# Designing a minibinder against the ribosomal processing protease Prp

An exposed β-sheet poses an awkward chemical problem: hydrophobic side chains lie among lysines, glutamates and backbone groups that are well satisfied by water. A binder has to cover the former while compensating any polar group it buries. Here a 78-residue minibinder faces such a surface on Prp, a ribosomal processing cysteine protease from Bacillales. All structures and binding effects come from computation, not from measurement.

Target sequence: MIQVNIKWKNEQIAAFTMSGHADFAENGRDLVCAGASSIVFGMIGALEDMEGVPPIFEEEPGYLFYTVPEEFVTNGNVQILLNGMVNQLRSLAYSYPDHIKINSK

Starting binder, the initial lead: MSKVLEVFPDEQRSRIGRFIIEHADEYVRETGMEPFDAFQKLTEDVYYAAGGSFRSLHSMSDDELRAFIERVLERLRQ

Predicted complex (target, then binder):
Amino acid sequence: MIQVNIKWKNEQIAAFTMSGHADFAENGRDLVCAGASSIVFGMIGALEDMEGVPPIFEEEPGYLFYTVPEEFVTNGNVQILLNGMVNQLRSLAYSYPDHIKINSK
Amino acid sequence: MSKVLEVFPDEQRSRIGRFIIEHADEYVRETGMEPFDAFQKLTEDVYYAAGGSFRSLHSMSDDELRAFIERVLERLRQ
């Protein structure tokens, strides 16, 4: 099961983790993993390309940690993009509740 | 007991994350900085010290990685 944990600071998204998205599922079976990975890595790329946010993420097999550089956390466009990413992940989780969970506390 | 791990429990899954947590916990003990801020700041400083990617850190031995992060922490103390 994919777990996405959203980390807030001062009511703004400051970091997130995703785990279980690249578990060694064999033979291309996990469309939910592919969807979640596309949403997250696509948004990391968009944050860099559109807003100049350095892509500060740490990746290991089946685990991702992303942190928003301090100078960008209060940028309104950055927060809209990050909230857009979370909205997309929640939509995926609504469709596949047994495969992905979004924790936002 | 790790105050940083309480805020970022998932980082225990990351080899690099575990070394950063260890040093961030040390920094919290020395300065009283909020654990969230200490981990974020050290992670950001390690990222830039490594040349804008964590890729090179994955090939370091444990001793090399520890020494690298220790040097980053020393700069932060200044």
């Amino acid at each position: 099961m994919i777990q996405v944990n959203i980390k807030w600071k001062n009511e703004q998204i400051a970091a997130f983790t995703m785990s279980g998205h690249a578990d060694f599922a064999e033979n291309g079976r996990d469309l939910v993993c592919a969807g979640a990975s596309s949403i997250v890595f696509g948004m990391i790329g968009a944050l860099e390309d559109m807003e100049g946010v350095p892509p500060i993420f740490e990746e290991e097999p089946g685990y991702l940690f992303y942190t928003v550089p301090e100078e960008f956390v209060t940028n309104g466009n950055v927060q809209i993009l990050l909230n857009g990413m979370v909205n997309q992940l929640r939509s995926l989780a609504y469709s596949y509740p047994d495969h992905i969970k979004i924790n936002s506390k | 007991m790790s105050k940083v791990l309480e805020v970022f429990p998932d980082e225990q899954r990351s080899r690099i994350g575990r070394f950063i947590i260890e040093h961030a916990d040390e920094y919290v003990r020395e300065t009283g900085m909020e654990p969230f801020d200490a981990f974020q700041k050290l992670t950001e400083d390690v990222y830039y010290a490594a040349g804008g990617s964590f890729r090179s850190l994955h090939s370091m031995s444990d001793d090399e990685l520890r020494a690298f992060i220790e040097r980053v922490l020393e700069r932060l103390r200044q």

Substitutions are always in the binder, and Prp residues are marked as the target's.

## 1. D10G, D37L, E44H

Loop residue D10 hydrogen-bonds to target N5, T17 and Y63. On helix 2, D37 forms a salt bridge with target K9, while E44 rests against target I56 and P69, near the like charge of E71.

In silico, this variant's affinity falls far below that of the starting design. No reliable bound arrangement emerges. Lost polar pairings may be responsible, but the three effects cannot be separated.

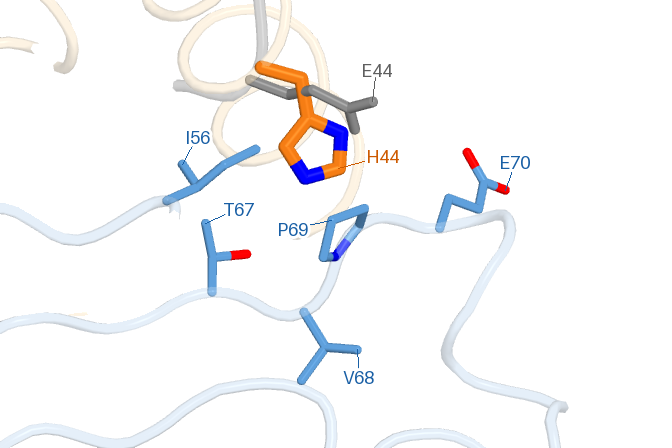
E44H beside target I56, P69 and E70, with the old side chain gray, the new one orange and target residues blue. Dashes in these pictures mark polar contacts in a single prediction; the description keeps to bonds found in a majority of the models.

## 2. D10E, F36N, F54L

D10 is again replaced, along with two aromatics: F36 on helix 2 covers target K7, K9 and A14, and F54 on helix 3 covers target I56, F57 and E58.

The prediction for this variant is simple: it binds much worse. Its position on Prp is uncertain. Removing the rings plausibly sacrifices buried surface, though the longer acid at position 10 may also matter.

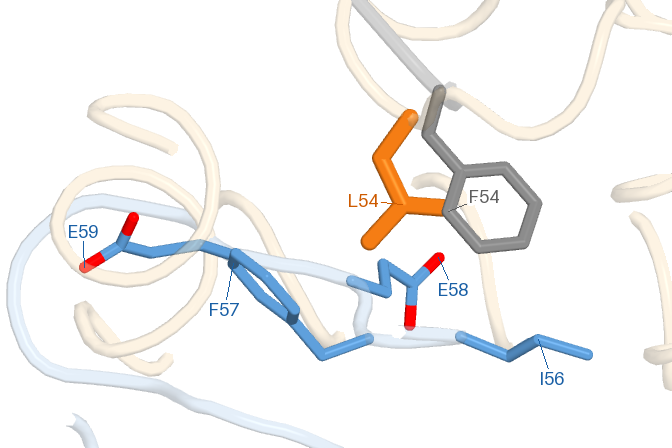
F54L near target I56, F57 and E58, with the variant superimposed on the earlier design's pose.

## 3. I16Y, G17K

On helix 1, I16 leans on target E58, which neighboring G17 only grazes.

As for I16Y with G17K, modelled binding is far looser. The binder finds no well-defined placement, perhaps because two large side chains crowd this end of the helix.

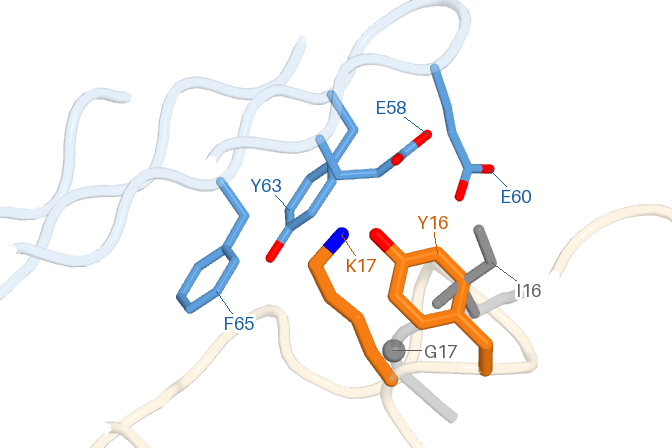
G17K and I16Y with target E58, E60, Y63 and F65.

## 4. D10E, I16G, D37K

D10 bonds to target N5, T17 and Y63, I16 touches target E58, and D37 pairs with target K9.

These substitutions are expected to leave the binder attached much less tightly. There is no dependable complex to inspect, but one possible cost is that lysine at 37 turns attraction to target K9 into repulsion.

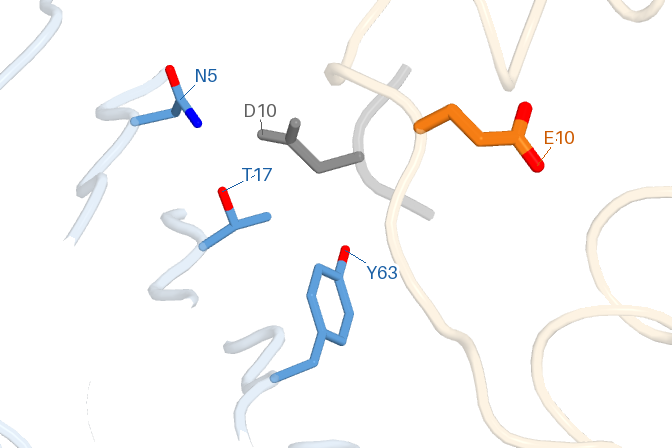
D10E with target N5, T17 and Y63.

## 5. D10P, I16T, Q40L

D10 and I16 start with the same contacts as above. Q40, on helix 2, hydrogen-bonds to target T67 and the backbone of target A14.

Computed affinity declines relative to the starting design, which remains the current lead. T16 gains a hydrogen bond to target E58 and L40 lies against target T67, but P10 makes no lasting contact. The loop also rearranges, with E11 losing a hydrogen bond to target Y63 and its packing against target F65. Disruption by proline could be masking any benefit from the other substitutions.

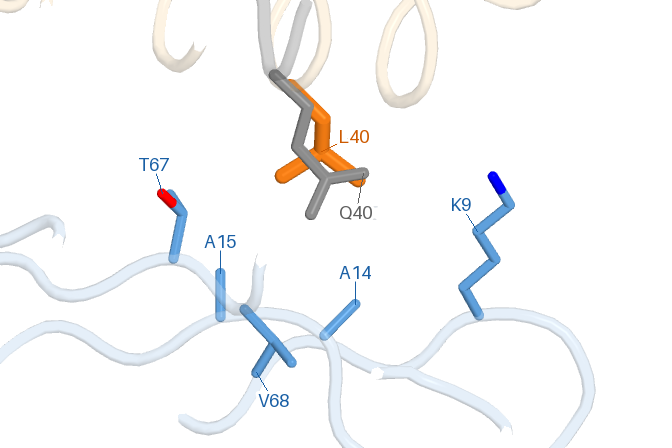
Q40L among target A14, A15, T67 and V68.

## 6. L5A, V7L, Q12E

All three positions lie in the N-terminal loop. L5 and Q12 have no consistent partner, while the backbone of V7 hydrogen-bonds to target K7.

The upshot for this variant is better predicted binding, and it becomes the current lead. L7 keeps the backbone bond and A5 remains unengaged. E12 forms a salt bridge with target K7, hydrogen-bonds to target N5 and bonds through its backbone to target Y63, while D10 gives up its hydrogen bonds. E12 seems to take over as the loop's anchor and add charge complementarity, although it is not tested alone.

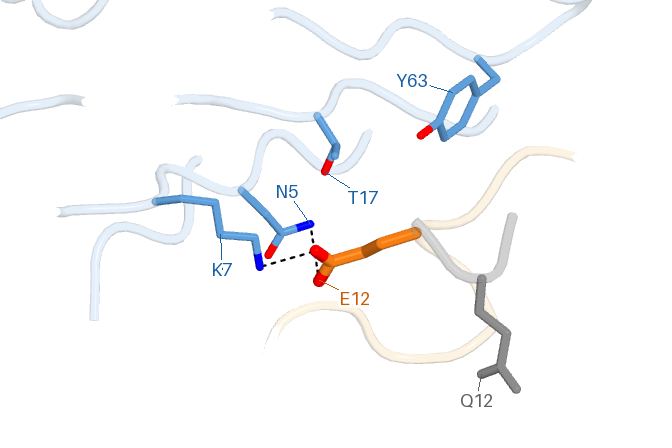
Q12E with target N5, K7, T17 and Y63, with the earlier binder superimposed on the variant's pose.

## 7. I16T

I16 presents a purely hydrocarbon side chain to target E58.

With I16T, the binder is predicted to hold the target more tightly, and the substitution is carried forward. Threonine hydrogen-bonds to target E58, probably compensating the carboxylate for lost water as isoleucine cannot. This isolated gain suggests that the decline in variant 5 arises from its other substitutions or its different background.

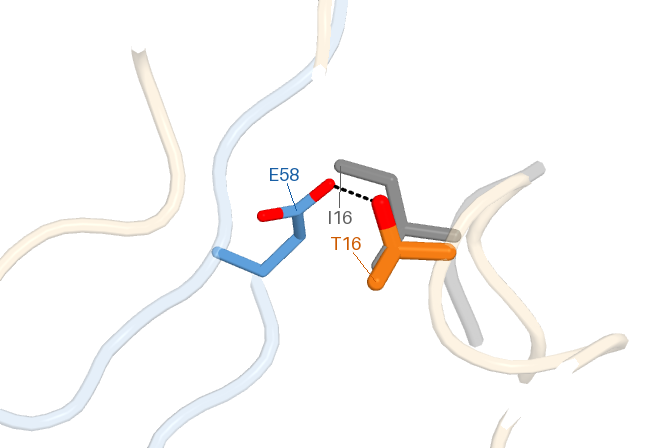
I16T beside target E58.

## 8. R13Y, Q40K

Loop residue R13 only brushes target Y63. Q40 hydrogen-bonds to target T67 and the backbone of target V68.

This pair is expected to leave binding far weaker. Y13 remains marginal, while K40 keeps the hydrogen bonds and adds a salt bridge to target E70. Elsewhere, E12 loses its salt bridge to target K7, and S14 its backbone bond to target Y63. The disturbed loop may outweigh the new charge pair.

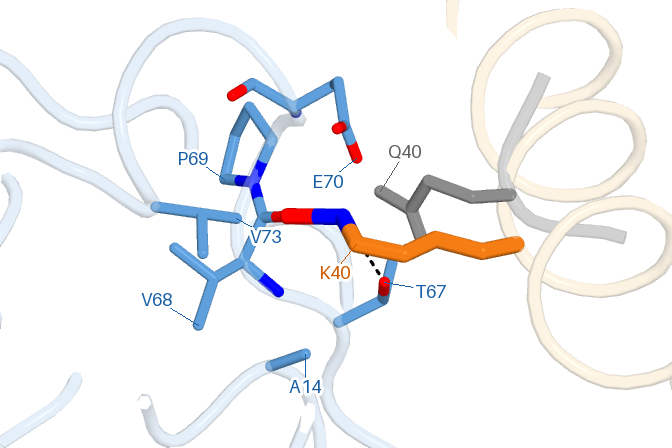
Q40K with target T67, V68 and E70.

## 9. D37F, T43L, Y47F

Along helix 2, D37 pairs with target K9, and T43 lightly touches target I56, F65 and T67. Y47 lies over target P55 and I56, hydrogen-bonding to the proline's backbone.

In silico, affinity drops sharply relative to the current lead. No trustworthy pose results. Phenylalanine can supply neither the charge at 37 nor the hydroxyl at 47, so added hydrophobicity may come at the price of specific polar contacts.

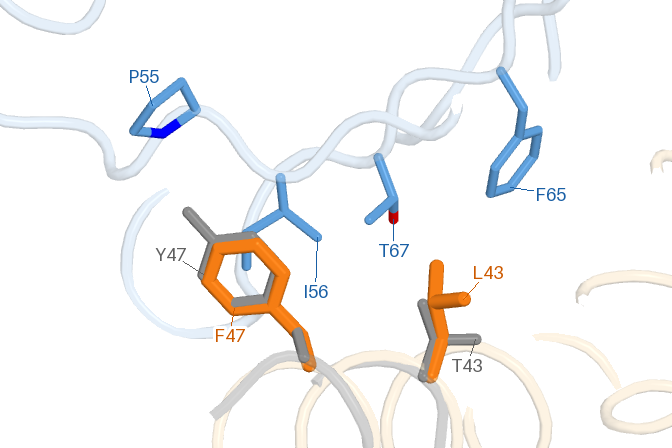
Y47F and T43L with target P55, I56, F65 and T67.

## 10. G17L, Q40L

G17 has no stable contact in the current lead. Q40 still bonds to target T67 and the V68 backbone.

For this variant the prediction is better binding, and both substitutions join the current lead. L17 reaches target F65, and L40 trades hydrogen bonds for packing against target T67 and E70. F36 also gains contact with target K7 and W8, while F8 leaves target F65. Better nonpolar coverage is a plausible explanation, but neither leucine can take sole credit.

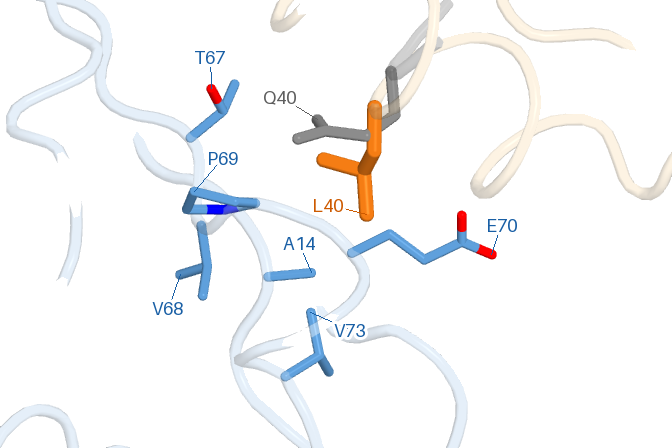
Q40L with target T67, V68 and E70.

## 11. V4L, E44F

V4, in the loop, has no regular contact with Prp. E44 sits on target I56, close to the negative charge of target E71.

In the case of V4L with E44F, modelled binding is much looser. L4 stays unengaged, and F44 meets target I56 and P69. E12 loses its hydrogen bond to target N5, but the contacts do not readily explain so large a decline.

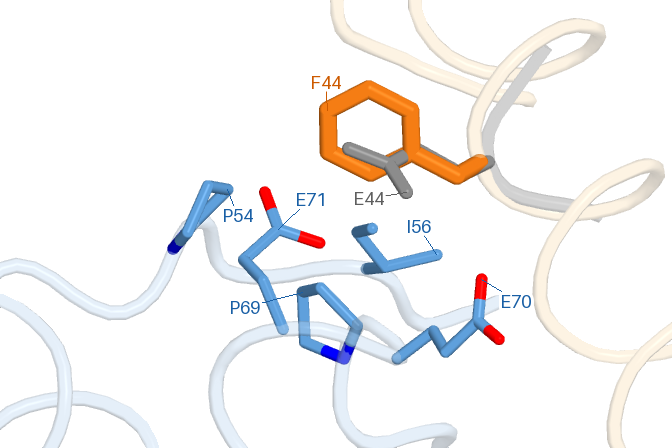
E44F among target P54, I56, P69 and E71.

## 12. L17I

L17, on helix 1, rests against target F65.

L17I is predicted to leave the binder far less tightly bound. Isoleucine still touches target F65 and also meets E58, but E12 loses its bond to target N5, and F36 slips off target W8 and A15. Because the two side chains are isomers, shape is the likely cause: branching nearer the backbone may shift how the whole binder sits.

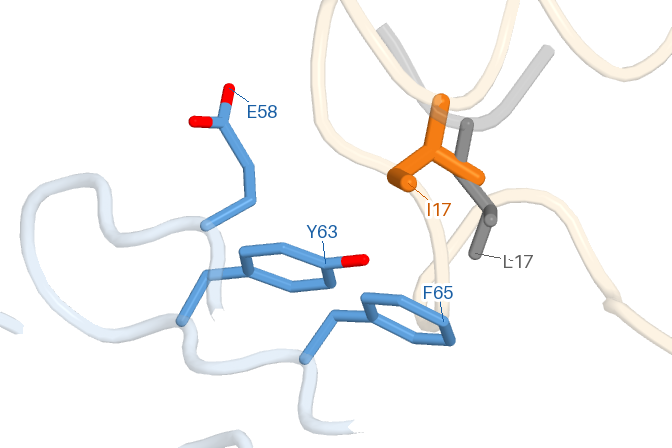
L17I with target E58, Y63 and F65.

## 13. L17E, F39Y, T43Q

L17 covers target F65, while F39 and T43 on helix 2 press against target T67.

Computed affinity declines steeply from that of the current lead, and the bound geometry is unresolved. Glutamate at 17 would put a charge beside target F65 and near E58, which seems unfavorable, and the larger residues at 39 and 43 may add crowding.

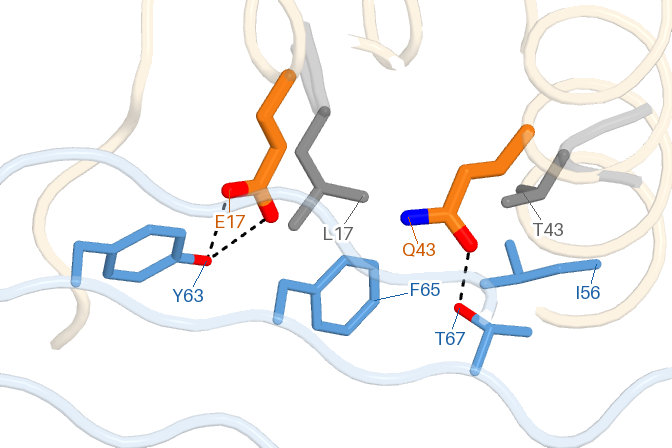
T43Q and L17E with target I56, Y63, F65 and T67.

## 14. F36D, Y47F

F36 spans target K7, W8, K9, A14 and A15, and Y47 covers target P55 and I56.

The modelled result is much worse binding, with no convincing placement on Prp. Aspartate might seem suited to the nearby lysines, but their hydrocarbon stems and the adjacent alanines probably favor a ring. Losing the Y47 hydroxyl may contribute too.

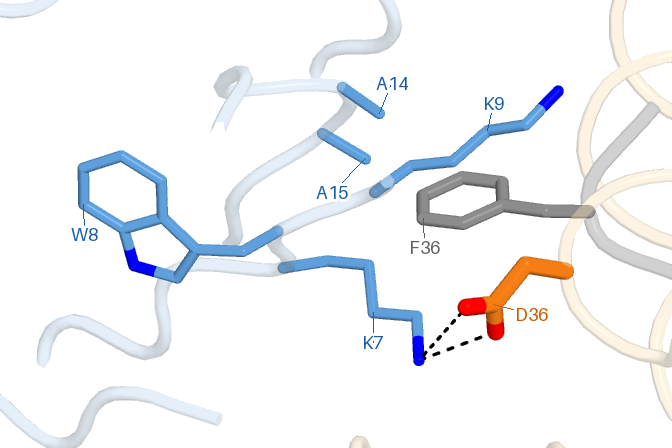
F36D among target K7, W8, K9, A14 and A15.

## 15. T16H, F36W, T43H

T16 hydrogen-bonds to target E58, F36 occupies the patch around target K7 and A14, and T43 touches target T67.

As for these three enlargements, predicted binding is far looser. H16 keeps the bond to target E58, and H43 bonds to it as well. W36 shifts toward target F65, leaving K7 and W8, while F8 loses target K7 and T17. The extra bulk may displace the loop enough to outweigh the added hydrogen bonding.

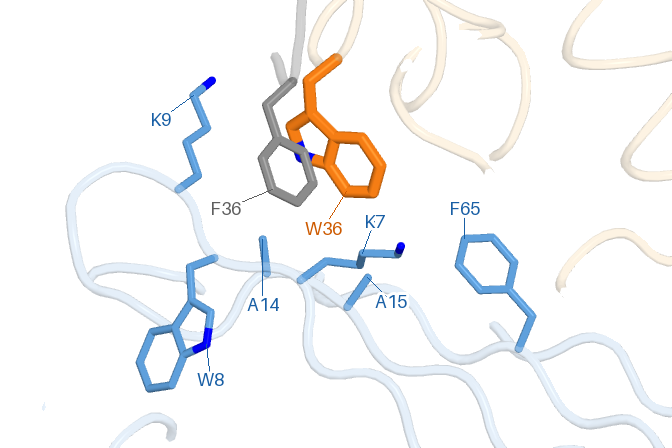
F36W with target K7, W8, K9, A14, A15 and F65.

## 16. R13V, F36W, L40K

R13 skims target Y63, F36 covers the target's lysine and alanine patch, and L40 lies against target T67 and E70.

Together, these substitutions are expected to weaken binding greatly. V13 settles against target Y63, but W36 lacks contact with target W8, and K40 exchanges leucine's packing for a bond to the target V68 backbone. S14 loses its backbone bond to target Y63, as in variants 8 and 15, which suggests that this bond helps seat the loop.

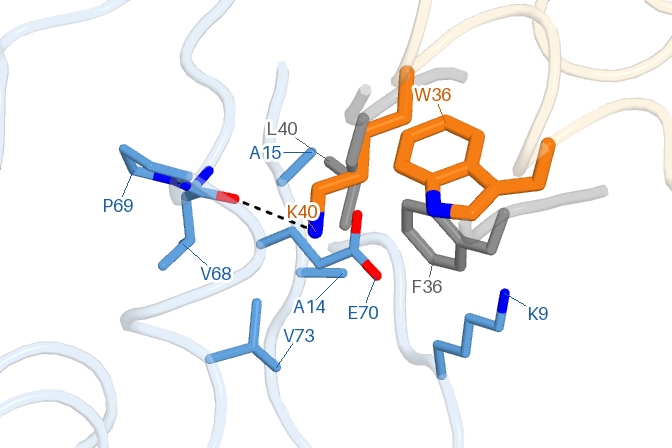
F36W and L40K with target K9, A14, V68 and E70.

## 17. R13M, S14Y, H58Y

R13 makes only glancing contact with target Y63. S14 hydrogen-bonds to target E58 and, through its backbone, to Y63. Binder H58, on helix 3, also bonds to target E58.

In silico, affinity falls far below the current lead's. No clear pose is found. Tyrosine may be too large for the space serine occupies, and the variant alters much of the polar environment of target E58 at once.

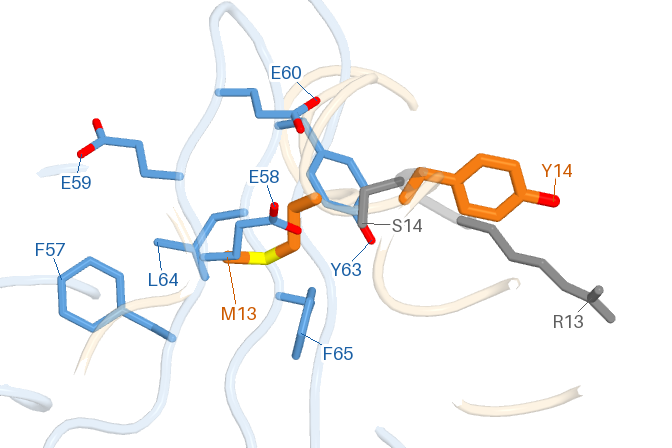
S14Y and R13M near target E58, E60 and Y63, with the variant superimposed on the earlier design's pose.

## 18. T16I, Y47A

T16 hydrogen-bonds to target E58, and Y47 lies across target P55 and I56.

Here the prediction is worse binding, so the current lead stands. I16 touches target E58 without bonding to it, and A47 reaches only target I56. The result agrees with variant 7, though removing the tyrosine ring may carry its own cost.

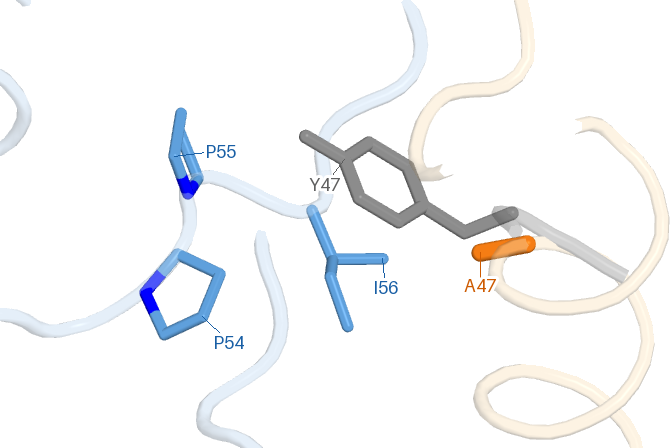
Y47A with target P54, P55 and I56.

## What Prp wants from a binder

The best design is variant 10, which carries L5A, V7L, Q12E, I16T, G17L and Q40L. It is predicted to bind far better than the starting design, with a confidently modelled interface.

Final sequence: MSKVAELFPDEERSRTLRFIIEHADEYVRETGMEPFDAFLKLTEDVYYAAGGSFRSLHSMSDDELRAFIERVLERLRQ

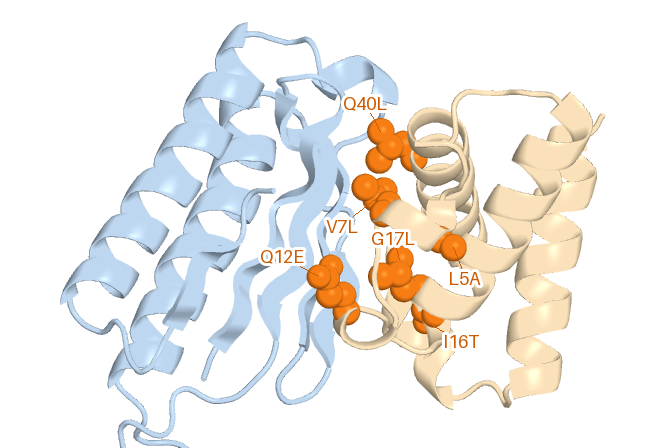
The whole final complex, with the target pale blue, the binder pale orange and side chains that differ from the start as orange spheres.

The predictions favor precise polar contacts from the binder's loop and the start of helix 1. Glutamate at 12 meets target N5 and K7, while the backbone at 7, 12 and 14 bonds to target K7 or Y63. Small hydroxyl residues at 14 and 16 join binder H58 around target E58, and threonine at 16 is the only gain demonstrated in isolation.

For packing, the predictions favor leucine at 17 against target F65, where even isoleucine fares much worse. The best design also has phenylalanine at 36 over the lysine and alanine patch, with D37 paired to target K9. F39, T43 and L40 surround target T67, and the aromatics Y47, Y48 and F54 cover the target from P54 to E58. Support for these positions comes from modelled contacts and combined substitutions, so it is less direct.

The predictions disfavor variants that put charge at 17 or lysine at 40, replace D10, F36 or Y47, or enlarge S14 or T43, although each of these is tested only alongside other substitutions. A new salt bridge or a bigger ring is no guarantee of better predicted binding, especially when the loop loses its own contacts.